# Mutating a nanobody against an acyl carrier protein

The target was an acyl carrier protein from Aliiroseovarius, a member of a family of small proteins that hold acyl chains during biosynthesis. The site was a largely helical surface that mixed hydrophobic side chains with polar and acidic ones.

Target sequence: MTSISDQLRQFIAEETGMSDDEFQNDTQLFSEGYIDSFTMTAVVAFIEETYEVDIPQSEITLENFDTIDNMTAFITRAKG

Starting nanobody (VHH): QVQLQQSGGGLVQAGGSLRLSCAASGRIDSSDDTGWFRQAPGKEREFVGGIYAVDGSTTYADSVRGRFTISRDDAKATVYLQMNSLKPEDTAVYYCATIKLPLRDGELYYYAIWGQGTQVTVSS

Predicted complex (target, then binder):
Amino acid sequence: MTSISDQLRQFIAEETGMSDDEFQNDTQLFSEGYIDSFTMTAVVAFIEETYEVDIPQSEITLENFDTIDNMTAFITRAKG
Amino acid sequence: QVQLQQSGGGLVQAGGSLRLSCAASGRIDSSDDTGWFRQAPGKEREFVGGIYAVDGSTTYADSVRGRFTISRDDAKATVYLQMNSLKPEDTAVYYCATIKLPLRDGELYYYAIWGQGTQVTVSS
Repeated sequence: MTSISDQLRQFIAEETGMSDDEFQNDTQLFSEGYIDSFTMTAVVAFIEETYEVDIPQSEITLENFDTIDNMTAFITRAKG
Repeated sequence: QVQLQQSGGGLVQAGGSLRLSCAASGRIDSSDDTGWFRQAPGKEREFVGGIYAVDGSTTYADSVRGRFTISRDDAKATVYLQMNSLKPEDTAVYYCATIKLPLRDGELYYYAIWGQGTQVTVSS
């Protein structure tokens, strides 16, 4: 079974064209400019559809979404 | 959920063209990036292309580069997706989204509004 972080890595790599070794689970993707608003939009949609969660827009912050580790923690909390 | 007014779409033969429209109703004088996404049955929603509000520059997914063009009509608050040389693999529900990234007290917030989608079907 592929972990949440592995699934996020795969999706982001496919969306951006980055190779798997260009970023890590603690890379600050948005803050450091690895992804833009369109990629962030795609990631949010992927999370909502794949994990069947509705993300309130007030929760889409750098604290929750800047790294794969942040997103993984958020998804784990949202799934309960 | 606030919706964008999407129009266009439909059935077209391979090699044909369609133009999709995304009109924001009630948009206030803030600038938003606008993106087009699509989702075929059983597949993840994928980015198609977008236009950056700051300078009007555009970016496209490799699968559509050279065939799809995004333009903006500021007077109508409308973004268009011109789809040329359509292929059966372009068949999907197409969504537009407007995207804001406000900074408040040093924290970045993300805010997106999605259209409801329009079906594009390309027959061979």

Residues are numbered sequentially along each chain, without an antibody numbering scheme. All structures were computed, and every statement about binding is a prediction from a modelled interface, not a measurement.

In the starting model, the nanobody's Asp33, Phe47, Tyr52, Thr59 and Ile99 surrounded the target's Phe38. Its third complementarity-determining loop, CDR3, ran across the target's Phe30, Met40 and the stretch from Gln57 to Leu62. Each round mutated the best design so far, called the reference. Headings name nanobody residues.

## Round 1: threonine in place of Ile51

This CDR2 mutation left predicted binding about the same. Isoleucine had only grazed the target's Phe38, and the smaller, more polar threonine did likewise, so there was probably little to gain or lose. The starting design remained the reference.

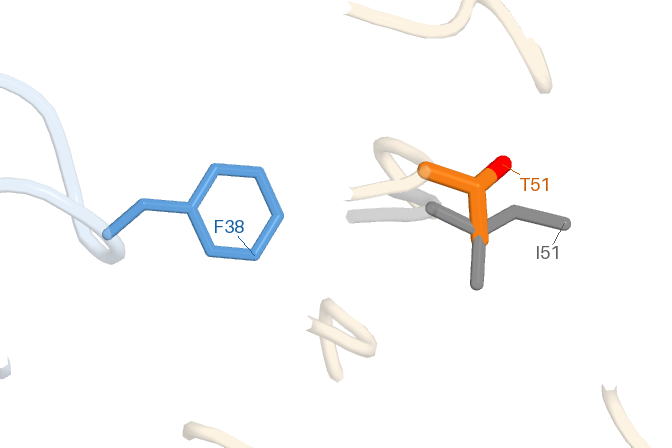
Threonine in place of Ile51 near target Phe38, with the old side chain gray, the new one orange and target residues blue. Dashes in these pictures mark polar contacts in a single prediction; the text goes by what most predictions agree on, which may be fewer bonds.

## Round 2: lysine in place of Gly35, glutamate in place of Tyr111

The modelled interaction became much weaker, and the pair was dropped. Gly35 in CDR1 had lain at the edge of the target's Phe38, while Tyr111 in CDR3 had rested against the target's Gln57. The variant could not be placed reliably on the target, so neither its contacts nor the share of blame could be worked out.

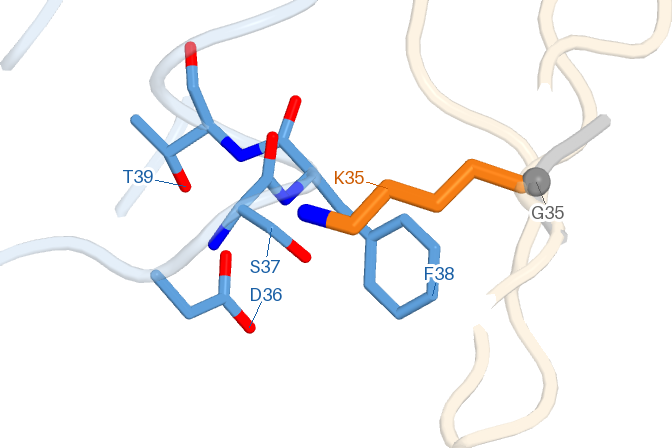
Lysine in place of Gly35, laid onto the earlier design's pose beside target Asp36, Ser37, Phe38 and Thr39.

## Round 3: phenylalanine in place of Leu108, leucine in place of Tyr110

These CDR3 mutations were predicted to make little difference and were not kept. Phe108 still touched the target's Leu62 but no longer its Phe30. Leu110 retained the target's Met40 and the backbone hydrogen bond with its Ile60, and picked up Ser37 while losing Thr41. Nearby, the nanobody's Glu107 gained hydrogen bonds to the target backbone, so gains may have offset losses.

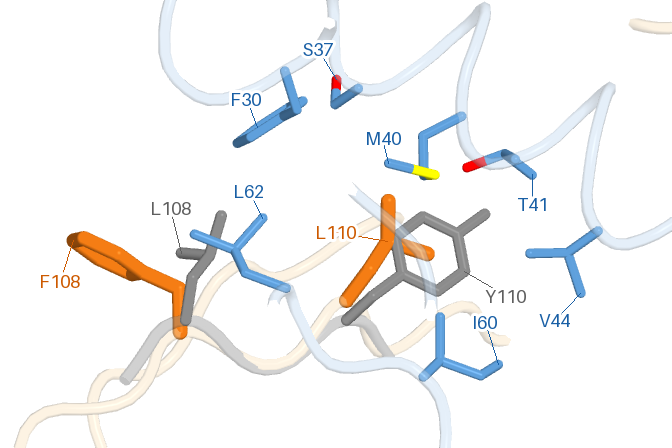
Phenylalanine in place of Leu108 and leucine in place of Tyr110, with target Phe30, Met40, Thr41, Ile60 and Leu62.

## Round 4: histidine in place of Tyr109, isoleucine in place of Ala112

The variant was predicted to bind better and became the reference. Alanine had offered only a backbone hydrogen bond to the target's Gln57. Isoleucine kept it and laid its branched hydrocarbon against the target's Thr41 and Val44. His109 merely brushed the target's Thr61, where tyrosine had packed. The added hydrophobic contact was a plausible benefit, but the two CDR3 mutations were not tested apart.

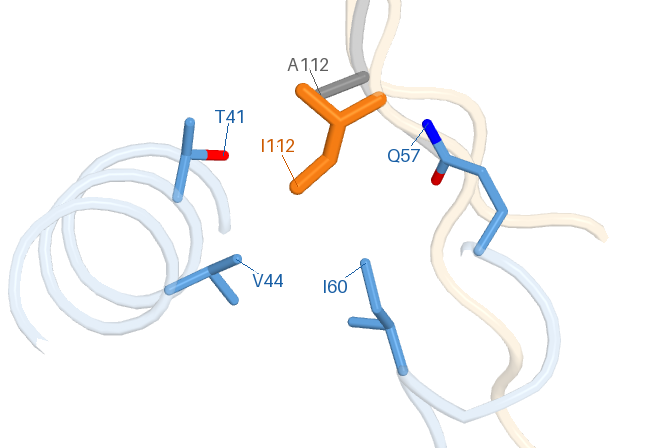
Isoleucine in place of Ala112, with target Thr41, Val44, Gln57 and Ile60.

## Round 5: isoleucine in place of Tyr110

On its own, this mutation strengthened the modelled interaction, and it was carried forward. In the reference, tyrosine had touched the target's Phe30, Ser37, Met40 and Ile60, but its earlier hydrogen bond to Thr41 was absent. Isoleucine gave up Phe30 and Ser37, added Thr61 and preserved the backbone bond with Ile60. Removing an unpartnered hydroxyl from hydrophobic surroundings may have helped.

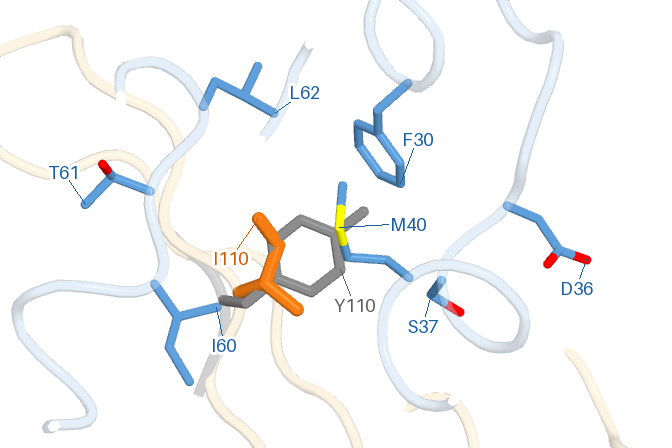
Isoleucine in place of Tyr110, with target Phe30, Ser37, Met40, Ile60 and Thr61.

## Round 6: lysine in place of Gly50, methionine in place of Tyr52

This CDR2 pair was predicted to destabilize the complex severely and was discarded. Lys50 formed a salt bridge with the target's Asp36 and pressed against its Phe38. Met52, however, lost tyrosine's hydrogen bond to Asp36 and most of its contact with Phe38. The nanobody's Asp33 and Thr59 also lost contacts. A new salt bridge apparently could not compensate for disturbing the residues around the target's ring.

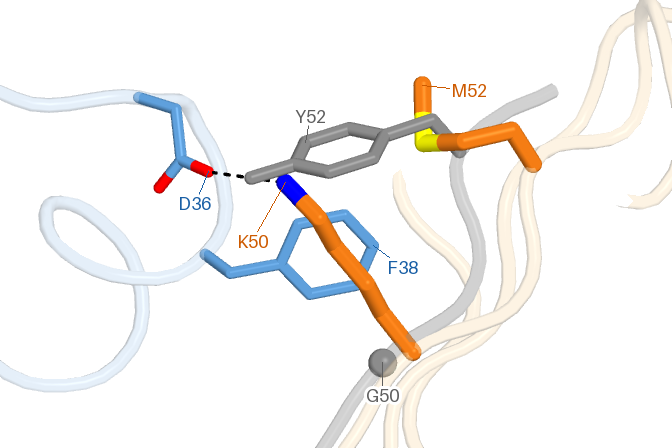
Lysine in place of Gly50 and methionine in place of Tyr52, with target Asp36 and Phe38.

## Round 7: lysine in place of Gly35

Predicted binding was far worse, and the reference stood. As in round 2, no reliable binding arrangement emerged, but this time lysine was the only mutation. Glycine has no side chain and probably left room for the target's Phe38 that a long, charged residue took away.

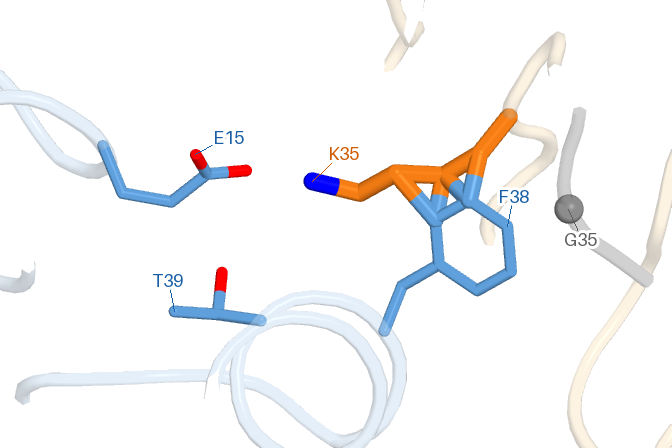
Lysine in place of Gly35, with target Glu15, Phe38 and Thr39.

## Round 8: glutamate in place of Tyr111, alanine in place of Ile112

The modelled interaction was essentially unchanged, and neither mutation was retained. Glu111 lay against the target's Gln57 as tyrosine had, further suggesting that lysine caused the loss in round 2. Ala112 kept the backbone bond to Gln57 but lost the target's Thr41 and Val44, while the nanobody's Ile99 gained contact with Thr41. This cautioned against crediting round 4 to isoleucine alone.

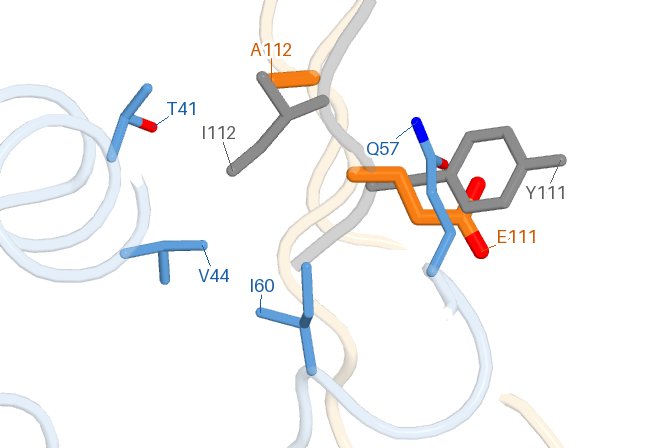
Glutamate in place of Tyr111 and alanine in place of Ile112, with target Thr41, Val44, Gln57 and Ile60.

## Round 9: lysine in place of Ile110, threonine in place of Ile112

Together these made the modelled interaction much weaker, and they were set aside. Lys110 still touched the target's Ile60 but lost its backbone bond there, along with Met40 and Thr61. Thr112 no longer packed on the target's Thr41 and Val44, and the nanobody's Leu108 lost a backbone bond with the target's Leu62. Since round 8 had tolerated lost packing at 112, a charge in the hydrophobic site at 110 was the likelier cause.

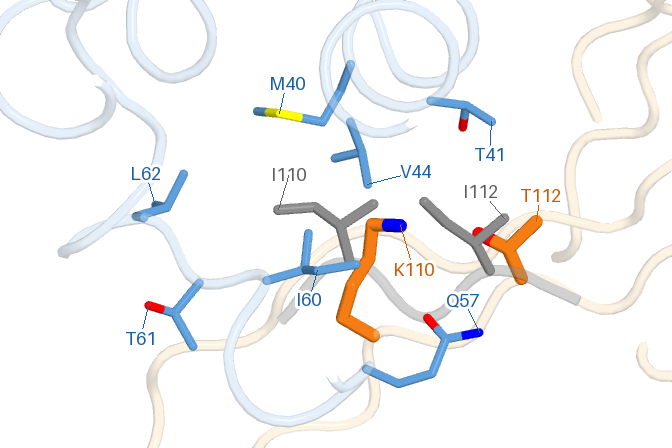
Lysine in place of Ile110 and threonine in place of Ile112, with target Met40, Thr41, Val44, Ile60 and Thr61.

## Round 10: leucine in place of Ile110, serine in place of Tyr111

This variant was predicted to bind worse, so the reference was unchanged. Leu110 held on to the target's Met40 and Ile60 but lost Thr61, as did the nanobody's Glu107. The short Ser111 scarcely reached the target's Gln57. Either loss of packing could have mattered.

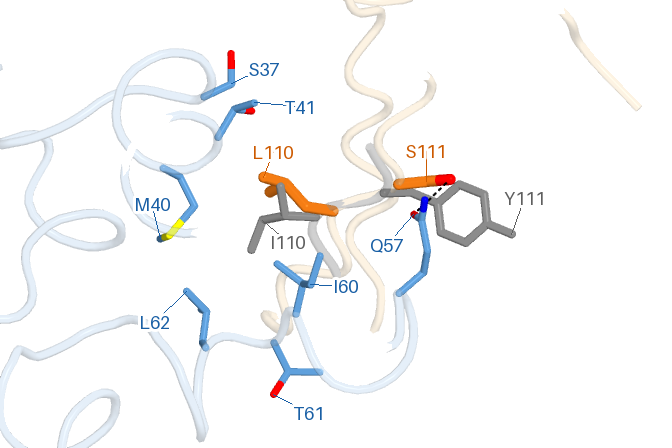
Leucine in place of Ile110 and serine in place of Tyr111, with target Met40, Gln57, Ile60 and Thr61.

## Round 11: tryptophan in place of Leu101

This CDR3 mutation was predicted to destabilize the complex and was not adopted. Tryptophan kept leucine's contact with the target's Phe30, reached Leu62 and hydrogen-bonded to Ser37. The nanobody's Leu108, however, lost its own contact with Phe30. The bulky ring may have gained its contacts by crowding a neighbour.

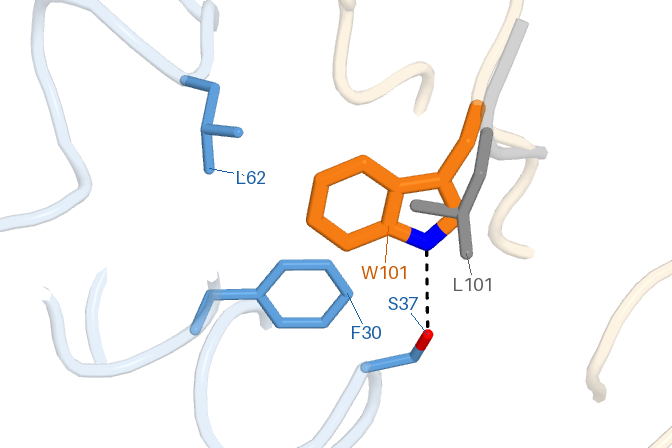
Tryptophan in place of Leu101, with target Phe30, Ser37 and Leu62.

## Round 12: leucine in place of Thr34, leucine in place of Ile112

The modelled interaction weakened, and both mutations were dropped. Position 34 in CDR1 remained marginal to the target's Phe38. Leu112 kept the target's Thr41 and the backbone bond to Gln57 but missed Val44. Alanine had also missed Val44 without an overall penalty, so the contacts did not fully explain this result.

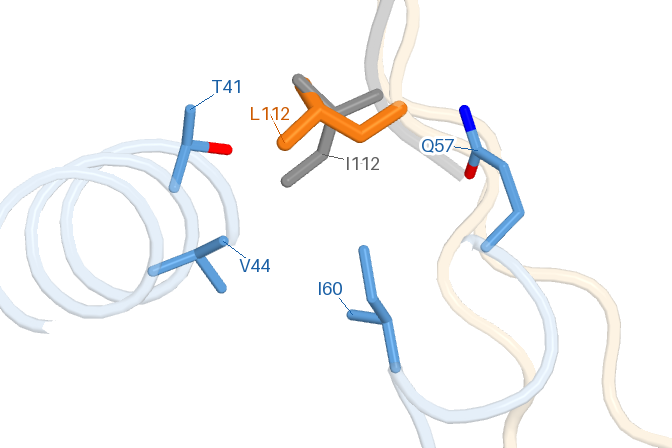
Leucine in place of Ile112, with target Thr41, Val44, Gln57 and Ile60.

## Round 13: serine in place of Thr34

Predicted binding held about level, and the reference stayed. Serine, like threonine, hardly met the target's Phe38. The nanobody's framework residues Phe37 and Glu44 gained contacts with the target's Phe38 and Phe11, respectively, to no evident benefit.

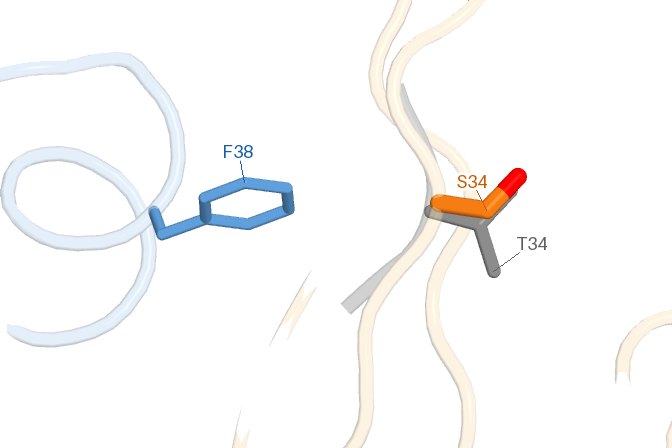
Serine in place of Thr34, with target Phe38.

## Round 14: aspartate in place of Thr34, phenylalanine in place of Ile110

This pair was predicted to stabilize the complex and became the reference. Phe110 kept the target's Met40 and the backbone bond with Ile60, and it exchanged Thr61 for Phe30, Ser37 and Leu62. Its ring seemed to fill the hydrophobic site without bringing tyrosine's hydroxyl. Asp34 stayed peripheral to the target's Phe38, making phenylalanine the likelier contributor, although neither mutation was isolated.

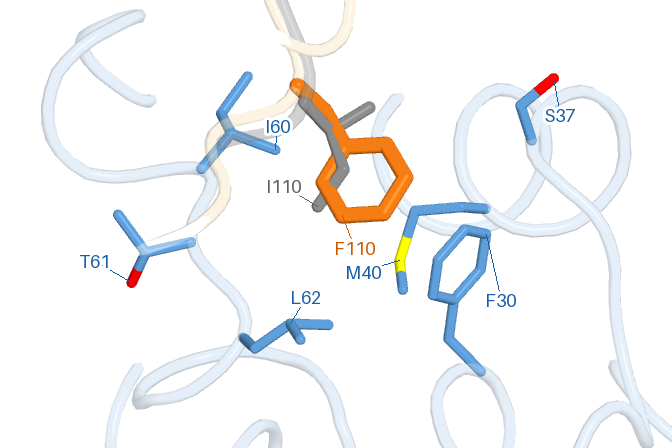
Phenylalanine in place of Ile110, with target Phe30, Ser37, Met40, Ile60 and Leu62.

## Round 15: glutamate in place of Gly50, asparagine in place of Glu107

The variant was predicted to bind far worse and was discarded. Glu50 put a negative charge near the target's Asp36, and the nanobody's Tyr52 lost its packing on Asp36 and Phe38. In CDR3, Asn107 removed a like-charge pairing with the target's Glu63 but forfeited hydrogen bonds to Thr61 and the Glu63 backbone. Variants with either charge at 50 had now fared badly, hinting at limited space, though each carried another mutation.

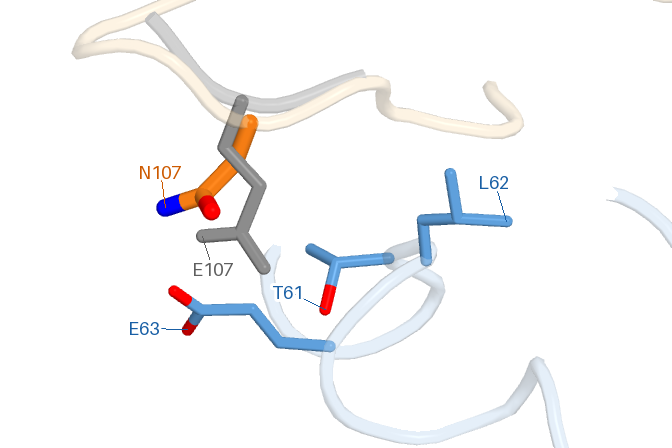
Asparagine in place of Glu107, with target Thr61, Leu62 and Glu63.

## Round 16: tryptophan in place of Phe110

The modelled interaction grew weaker, and phenylalanine was retained. Tryptophan kept most of the same contacts but lost the target's Ser37. The nanobody's Leu101 came away from the target's Phe30, and its Leu108 lost the backbone bond with the target's Leu62. The larger ring probably exceeded the available space and shifted the loop.

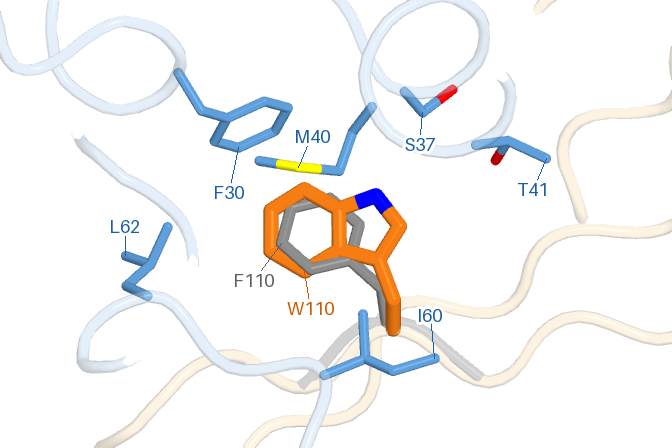
Tryptophan in place of Phe110, with target Phe30, Ser37, Met40, Ile60 and Leu62.

## The best design

The round 14 design was the best overall, with a confidently modelled interface and far better predicted binding than the start. It carried aspartate in place of Thr34, histidine in place of Tyr109, phenylalanine in place of Tyr110 and isoleucine in place of Ala112.

Final sequence: QVQLQQSGGGLVQAGGSLRLSCAASGRIDSSDDDGWFRQAPGKEREFVGGIYAVDGSTTYADSVRGRFTISRDDAKATVYLQMNSLKPEDTAVYYCATIKLPLRDGELHFYIIWGQGTQVTVSS

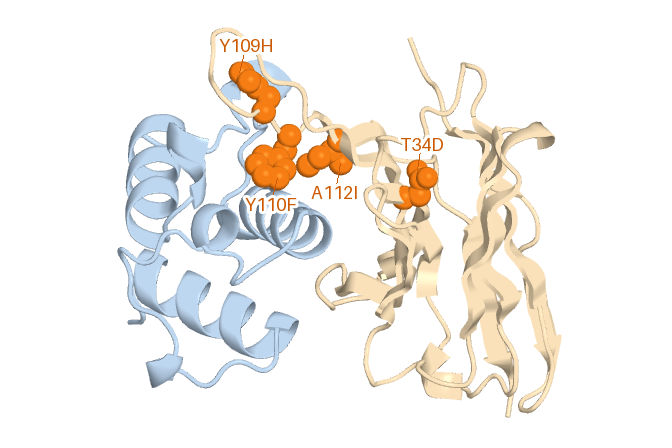
The whole final complex, with the target pale blue, the nanobody pale orange and the side chains that differ from the start as orange spheres.

## What the predictions favored

Around the target's Phe38, the predictions favored an enclosure formed by the nanobody's Phe37, Phe47, Tyr52, Thr59 and Ile99, with Asp33 and Tyr52 hydrogen-bonding to the target's Ser37 and Asp36. Glycine at nanobody positions 35 and 50 appeared to leave the necessary room. Lysine at 35 was strongly disfavored, as were both variants with a long, charged residue at 50.

At the target's Phe30, Met40, Ile60 and Leu62, the predictions favored a well-fitted hydrophobic residue at nanobody position 110, with phenylalanine in the best design and leucines at 101 and 108 alongside. Backbone hydrogen bonds from nanobody residues 108, 110 and 112 to the target's Leu62, Ile60 and Gln57 lined this part of the interface, supported by Glu107 bonding to the target's Thr61. Isoleucine at 112 covered the target's Thr41 and Val44, though its own benefit was unproven, and 111 seemed to need only a side chain long enough to reach Gln57. The choices to avoid here were tryptophan at 101 or 110 and, probably, a charge at 110.